The target is the LYR motif containing domain-containing protein from Magnoliopsida.

Target sequence: MAKGSGLIWATAEDLARNRPVVLSLYRQILRALNSPELPLGHAARLAKKAECRAIFIFGAEERSLHNIRDLVEAARHTLGLLNRGRLP

Starting nanobody, numbered sequentially along the chain: QVQLVETGGGLVQPGGSLRLSCTASGFLFRIRAMNWVRQAPGKGLEWLSGISSFTGSTYYADSVKGRFTISRDNAKNTLYLQMNSLQPDDTAVYFCAKSNNLLLNLVPDLDGDYYWGQGTQVTVSS

Predicted structure:
């Protein structure tokens, strides 16, 4: 067993596998923020979409496998709330 | 492993002030919205305040607006709550909270979607 392998960094293969998942979640969240079922006005929708974009831009720089997984899970939870007509 | 450690609680006289701190680890603090909640003896959780990750936008429950100030220091992974003009009704355990969703949420979702620390006791009595 390799010693010193407690460092958990995403490999290039991990990033490539993860990229389509992340892009799909990003697009779905932005689309869901436009749903008429959400009690949000136009300005509030724009603000939430801007916040989402900033989060995904910063998240794309992440290389820790744990932190990447946490961000993906959080994106899935956010999408779930929006799809049920609930504000994040 | 998400860890949130609250400190700064204590005994204070009515009208007094306290500053709570919450040190976070195990997640990307700087890109997550953060919240303060409290639980008074025998009562449910009460959301107090939230702060966004990027805009620094802050929101407050009516019960604390004007008296409490939420802030964050992303370099130190630390969330703060400055509490002024404390009254006996503010007696509670105070928790910082990380939501499982990415966006600032003004209405707490209690479906087990929050991580909390062990809390810090604030007692306001004469």
């Amino acid at each position: 067993m390799a010693k010193g392998s407690g460092l958990i960094w995403a490999t290039a293969e991990d990033l490539a596998r993860n990229r389509p998942v992340v892009l799909s979640l990003y697009r779905q969240i932005l689309r869901a923020l436009n749903s008429p079922e959400l009690p949000l006005g136009h300005a509030a929708r724009l603000a939430k979409k801007a916040e989402c974009r900033a989060i995904f831009i910063f998240g794309a720089e992440e290389r820790s496998l744990h932190n990447i997984r946490d961000l993906v899970e959080a994106a899935r939870h956010t999408l779930g709330l929006l799809n049920r007509g609930r504000l994040p | 492993q998400v860890q949130l450690v609250e400190t700064g609680g204590g005994l204070v006289q009515p009208g007094g002030s306290l500053r709570l701190s919450c040190t976070a680890s195990g997640f990307l603090f700087r890109i997550r919205a953060m919240n303060w909640v409290r639980q008074a003896p025998g009562k449910g959780l009460e959301w107090l305040s939230g702060i966004s990750s990027f805009t620094g936008s802050t929101y407050y429950a009516d019960s604390v607006k004007g008296r409490f100030t939420i802030s964050r220091d992303n370099a130190k992974n630390t969330l703060y709550l400055q509490m002024n003009s404390l009254q006996p009704d503010d007696t509670a355990v105070y928790f910082c909270a990380k939501s499982n969703n990415l966006l600032l949420n003004l209405v707490p979702d209690l479906d087990g979607d929050y991580y909390w620390g062990q809390g810090t006791q604030v007692t306001v009595s004469s």

Every structure and effect described here comes from computational prediction, not from measurement.

The first trial is Leu102Asn/Leu104Thr in CDR3. In the starting design, our baseline, Leu102 sits against target Ile55, Phe56, Ala74 and Ala75 and makes a backbone hydrogen bond to target Thr78, while Leu104 makes one to target Lys48. The variant should bind less tightly than the baseline, according to the prediction. It cannot be placed reliably on the target. A polar amide probably suits that hydrophobic patch poorly, though either change could be responsible.

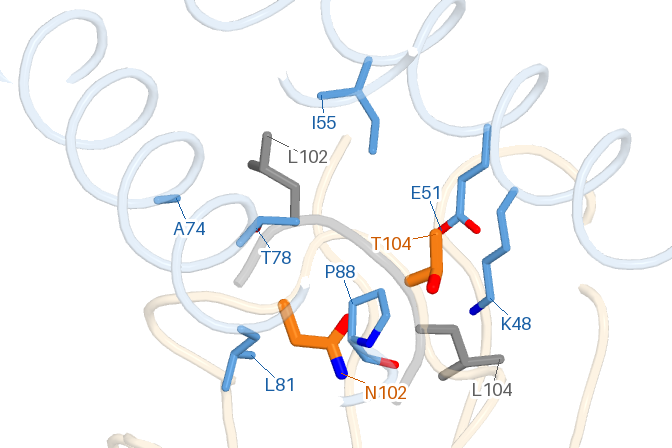
Leu102Asn/Leu104Thr laid onto the baseline pose near target Lys48, Ile55 and Thr78, with old side chains gray, new ones orange and target residues blue. These views use one predicted model apiece and draw its polar contacts as dashes; only those that persist from model to model count as bonds in the text.

Leu103His replaces a CDR3 leucine touching target Glu51, Cys52, Thr78 and Pro88. Its predicted influence on binding is about neutral, so the baseline stays. His103 only grazes target Pro88, but new contacts elsewhere, including a hydrogen bond from binder Ser53 to target Glu51, may compensate.

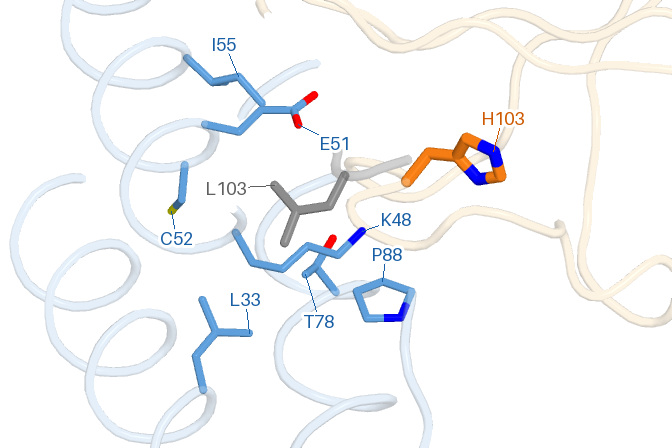
Leu103His with target Glu51, Cys52, Thr78 and Pro88.

Leu104Val/Asn105Ile alters the CDR3 residues that bond to target Lys48 and rest on target Pro88, respectively. The computed result is a gain in affinity, and this becomes the baseline. Val104 makes little contact, but Ile105 lies against target Leu81, Arg86, Leu87 and Pro88, and binder residues 53 to 55 gain hydrogen bonds to target Glu51. Covering those leucines with a nonpolar side chain plausibly helps, although the two changes are not separated.

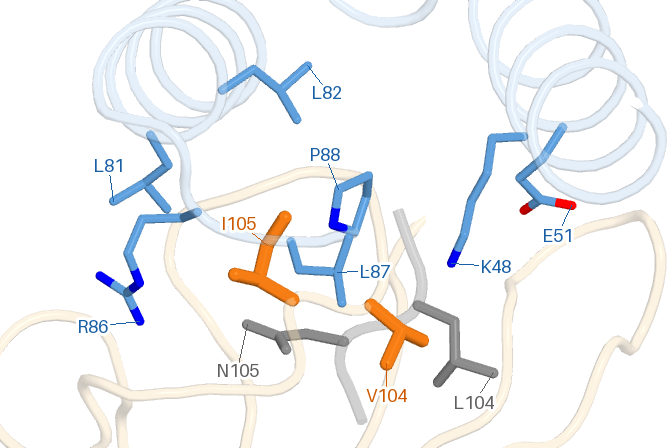
Leu104Val/Asn105Ile with target Lys48, Leu81, Arg86, Leu87 and Pro88.

In CDR2, Ser52His/Thr55Asp changes two residues touching target Glu51, with Thr55 also hydrogen bonding to it. This binder is predicted to underperform the baseline. His52 merely brushes target Lys48, Asp55 finds no stable partner, and binder Ser53 and Phe54 lose their bonds to Glu51. Replacing a hydroxyl with a carboxylate beside a glutamate is a likely contributor.

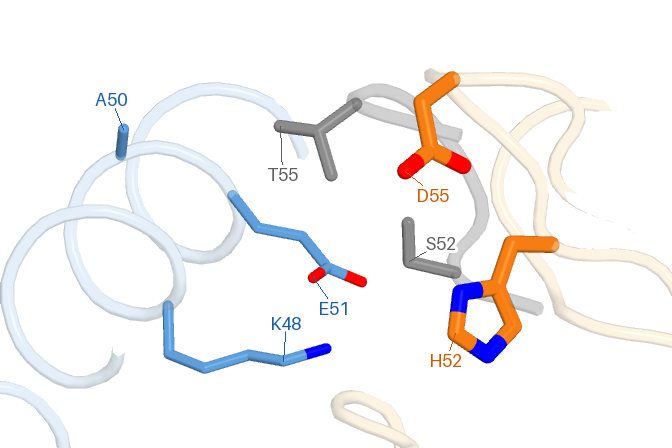
Ser52His/Thr55Asp with target Lys48, Ala50 and Glu51.

Ser53Asn changes another CDR2 hydrogen bond partner of target Glu51. The variant is expected to bind less tightly than the baseline. Asn53 leans on target Ile55 instead, and binder Phe54 and Thr55 also lose their bonds to Glu51. A small serine seems to let the whole loop settle around that glutamate.

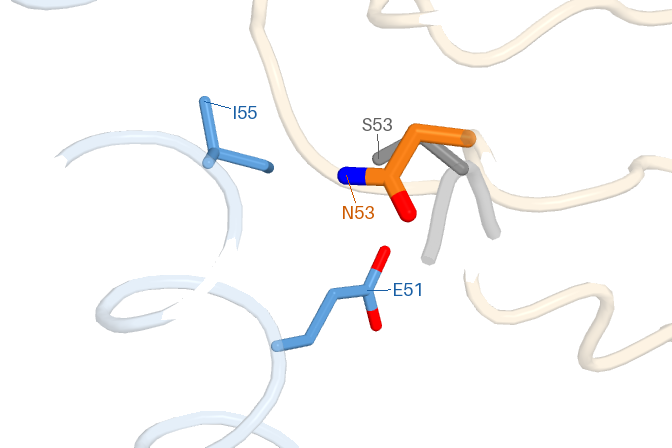
Ser53Asn with target Glu51 and Ile55.

Leu28Met, in CDR1, replaces a leucine lying against target Glu62, Asn67 and Leu71. The change is predicted to disfavor binding. Met28 keeps the first two contacts but misses Leu71, and CDR3 loses contacts with target Leu87 and Pro88. Branched leucine may seat the binder better than flexible methionine does.

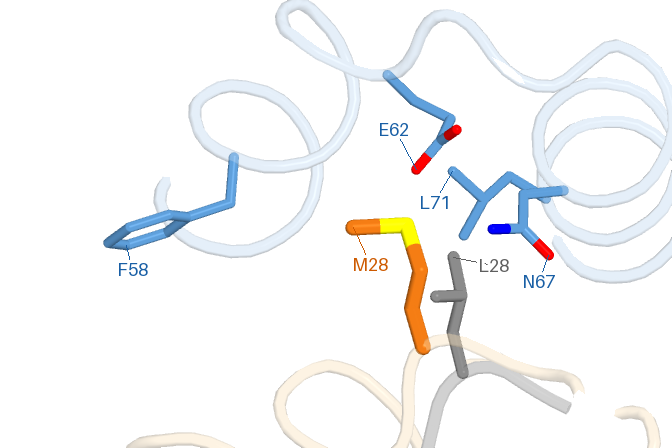
Leu28Met with target Phe58, Glu62, Asn67 and Leu71.

Ser53Arg/Val104Ile changes the serine bonded to target Glu51 and the valine that skims target Lys48, Leu87 and Pro88. The computed result is a large loss in affinity, with no dependable bound structure. Arginine might look like a natural partner for glutamate, but its bulk may disrupt the loop, as asparagine appears to. The share due to Ile104 is unknown.

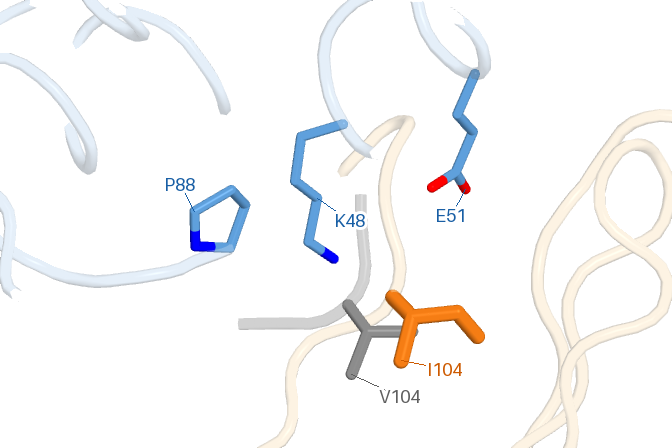
Val104Ile with target Lys48, Glu51 and Pro88.

Asn101Leu swaps a CDR3 residue that rests on target His77, Thr78 and Leu81. As modelled, this binder underperforms the baseline. Leu101 touches the same residues, so the local contacts do not explain the result. Farther along, binder Leu106 loses its backbone hydrogen bond with target Leu87.

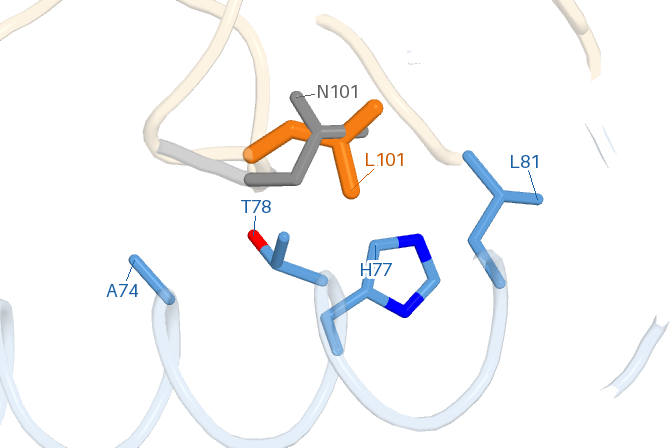
Asn101Leu with target His77, Thr78 and Leu81.

Leu102Phe enlarges the residue nestled among target Ile55, Phe56, Ala74 and Ala75. The variant is predicted to bind less tightly than the baseline. Phe102 keeps these neighbors and adds packing against target Thr78, but contacts with target Glu51, Glu62 and Pro88 are lost elsewhere. The ring may fit only by shifting the rest of the binder.

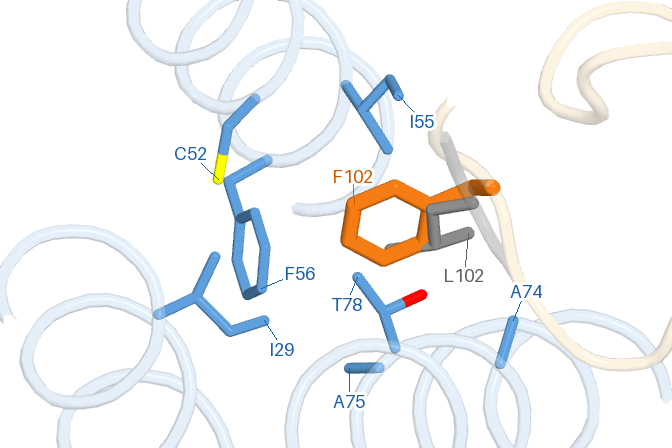
Leu102Phe with target Ile55, Phe56, Ala74, Ala75 and Thr78.

Phe54Trp changes the CDR2 aromatic that covers target Ala54, Ile55 and Phe58 and makes a backbone hydrogen bond to target Glu51. In the prediction, this disfavors binding. Trp54 loses Ile55 and that bond, and its loop neighbors also lose bonds to Glu51. The larger indole probably displaces the loop.

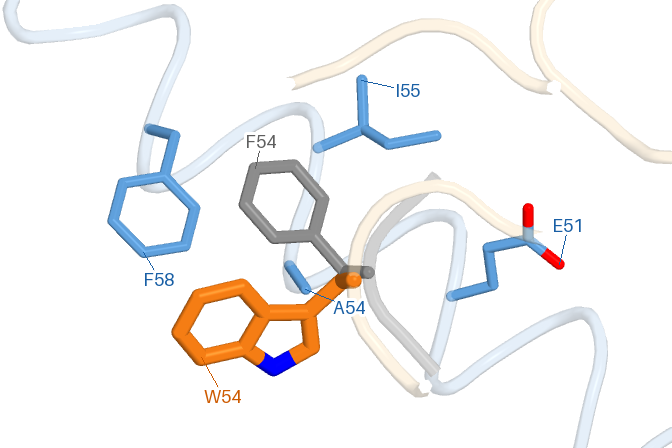
Phe54Trp with target Glu51, Ala54, Ile55 and Phe58.

Arg30Lys/Ser52Asp alters a CDR1 contact with target Phe58 and a CDR2 contact with target Glu51. Computed affinity is essentially unchanged, and the pair is not kept. Lys30 still meets Phe58, while Asp52 puts its negative charge close to Glu51. That apparent repulsion is either tolerated or offset by the other change.

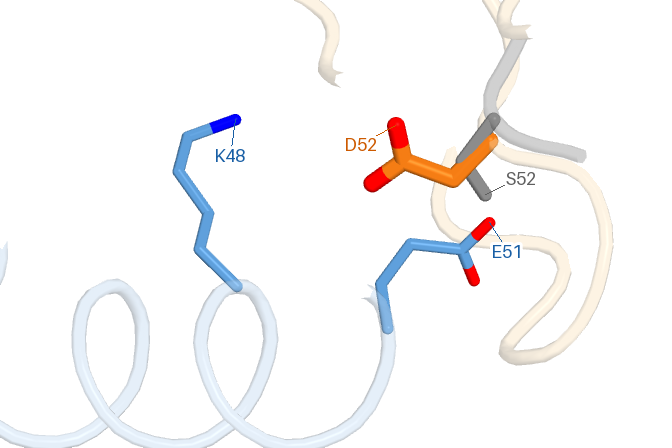
Ser52Asp with target Lys48 and Glu51.

Arg32Trp/Phe54Trp replaces the CDR1 arginine that forms a salt bridge with target Asp70, along with the phenylalanine on target Ala54, Ile55 and Phe58. This binder is predicted to fall far below the baseline, and its position on the target is uncertain. Trp54 is already unfavorable alone, and a second bulky ring may compound the poor fit.

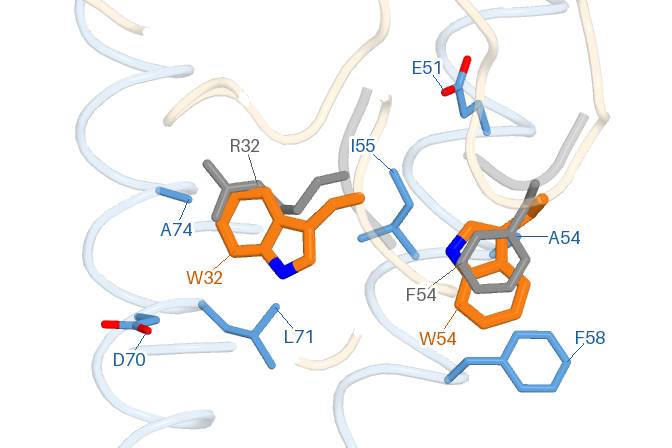
Arg32Trp/Phe54Trp with target Ile55, Phe58 and Asp70.

Leu102Gly/Val107Leu changes the leucine in the target's Ile55 and Phe56 patch and a CDR3 valine with a backbone hydrogen bond to target Arg86. The variant is expected to bind far less tightly than the baseline. No reliable complex emerges. Glycine would leave the patch unfilled and loosen the loop, a likely cause, though Leu107 may contribute.

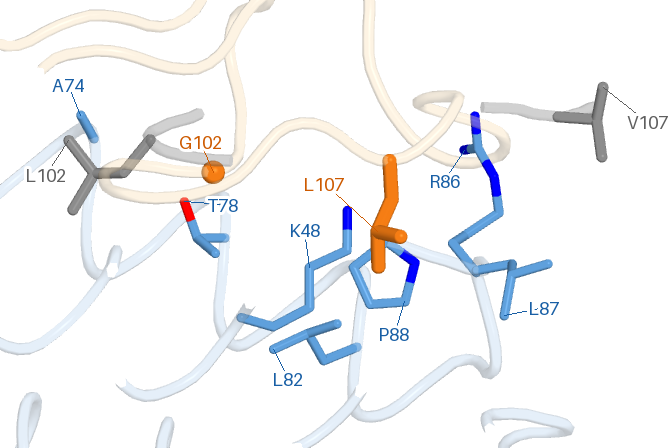
Leu102Gly/Val107Leu laid onto the baseline pose near target Ala74, Thr78 and Arg86.

Arg32Tyr/Asn101His replaces the arginine paired with target Asp70 and the asparagine on target His77, Thr78 and Leu81. Together the changes are predicted to favor binding, and both enter the baseline. Tyr32 hydrogen bonds to Asp70 and lies against it and target Ala74, while His101 keeps the asparagine's neighbors. Both rings combine packing surface with polar groups, which may suit this partly polar helix, but neither can be credited alone.

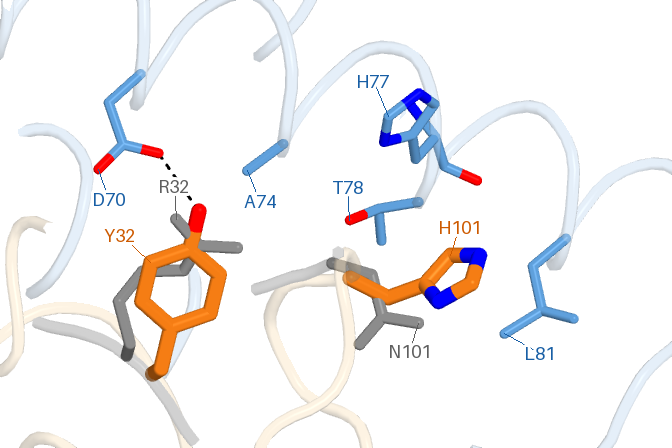
Arg32Tyr/Asn101His with target Asp70, Ala74, His77, Thr78 and Leu81.

Ser52Glu replaces a serine now only lightly touching target Glu51. The computed result is a gain in affinity, making this the baseline. Glu52 forms a salt bridge with target Lys48 despite lying near the like-charged Glu51, while binder Tyr32 lets go of target Asp70. Glutamate's extra methylene probably gives it the reach to Lys48 that aspartate lacks.

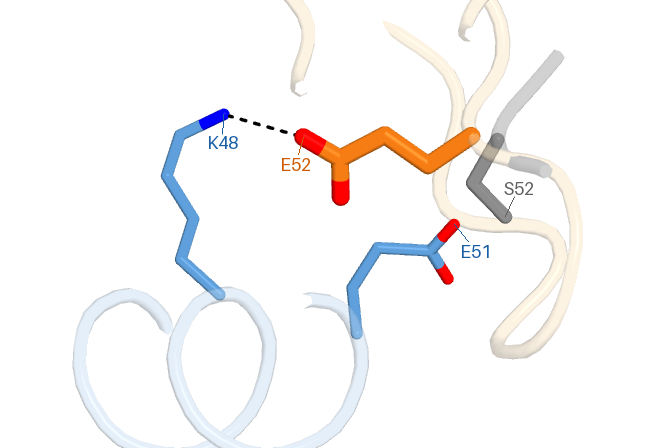
Ser52Glu with target Lys48 and Glu51.

Leu103Phe/Leu106Pro changes CDR3 leucines that now touch target Glu51 and Pro88, respectively. This binder is predicted to underperform the baseline. Pro106 keeps its contact, and Phe103 reaches widely, to target Ile29, Leu33, Lys48, Glu51, Cys52, Ile55 and Thr78. The contacts alone do not explain the loss, though crowding by the ring or backbone restriction by proline might.

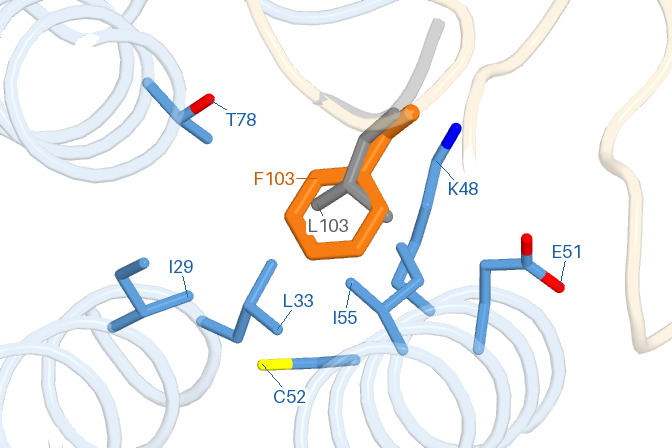
Leu103Phe with target Ile29, Leu33, Cys52 and Ile55.

Ser53Val/Leu103Tyr changes two partners of target Glu51, the first through a backbone hydrogen bond and the second through packing. The variant is predicted to bind far less tightly than the baseline. Val53 retains the bond, and Tyr103 moves against target Lys48, Cys52 and Thr78. Extra bulk at both sites may be costly, but the size of the drop is not evident from the contacts.

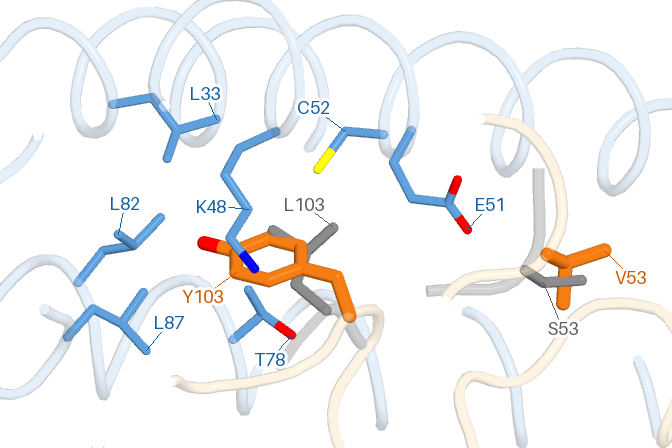
Ser53Val/Leu103Tyr with target Lys48, Glu51, Cys52 and Thr78.

Val104Thr puts a hydroxyl on a residue that currently makes a backbone hydrogen bond to target Lys48. As modelled, it disfavors binding. Thr104 only brushes target Lys48 and Pro88, and binder residues 105 to 107 lose contacts with target Leu87, Pro88 and Leu81. Since the two side chains are similar in shape, polarity may be what unsettles this stretch.

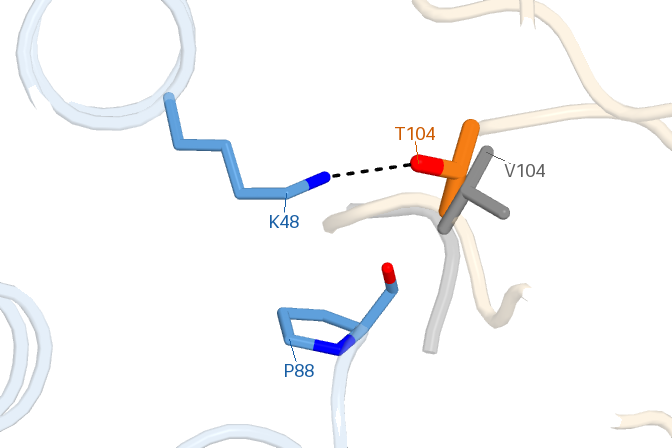
Val104Thr with target Lys48 and Pro88.

Tyr59Gln replaces a CDR2 tyrosine that hydrogen bonds to target Lys48 and rests against target Pro88. This binder is expected to underperform the baseline. Gln59 scarcely reaches either residue, suggesting that the rigid ring both supplies packing and holds the hydroxyl in place.

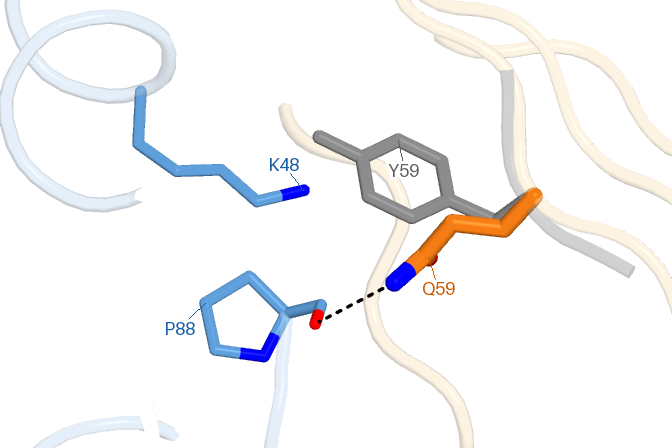
Tyr59Gln with target Lys48 and Pro88.

The best design overall carries Arg32Tyr/Ser52Glu/Asn101His/Leu104Val/Asn105Ile. It is predicted to bind far better than the start, with a confidently modelled interface.

Final sequence: QVQLVETGGGLVQPGGSLRLSCTASGFLFRIYAMNWVRQAPGKGLEWLSGIESFTGSTYYADSVKGRFTISRDNAKNTLYLQMNSLQPDDTAVYFCAKSNHLLVILVPDLDGDYYWGQGTQVTVSS

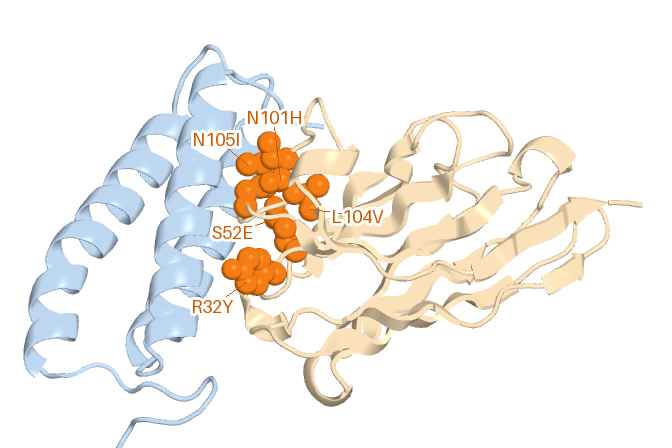
The final complex, with the target pale blue, the binder pale orange and side chains that differ from the start as orange spheres.

For this target, the predictions favor medium-sized aliphatic side chains in CDR3. Binder Leu102 fills the patch formed by target Ile55, Phe56, Leu71, Ala74, Ala75 and Thr78, and every variant replacing it fares worse. Binder Ile105, favored together with Val104, covers target Leu81, Leu82 and Leu87.

In CDR2, they favor a compact Ser53, Phe54 and Thr55 loop hydrogen bonded to target Glu51, with the phenyl ring on target Ile55 and Phe58. Binder Glu52 and Tyr59 supply the charge and reach to engage target Lys48. Along the target helix from Asn67 to Leu81, the preference is for binder Leu28 and the pair of polar rings Tyr32 and His101. A salt bridge to target Asp70 appears dispensable.

The predictions argue against enlarging binder positions 53, 54 or 102, making 104 polar, or putting leucine at 101 or glutamine at 59. Aspartate at 55 and phenylalanine or tyrosine at 103 also look risky, though they appear only in paired changes. Extra contacts at one position are a poor guide on their own, so check whether the bonds around target Glu51 and the packing near the target's C-terminus survive.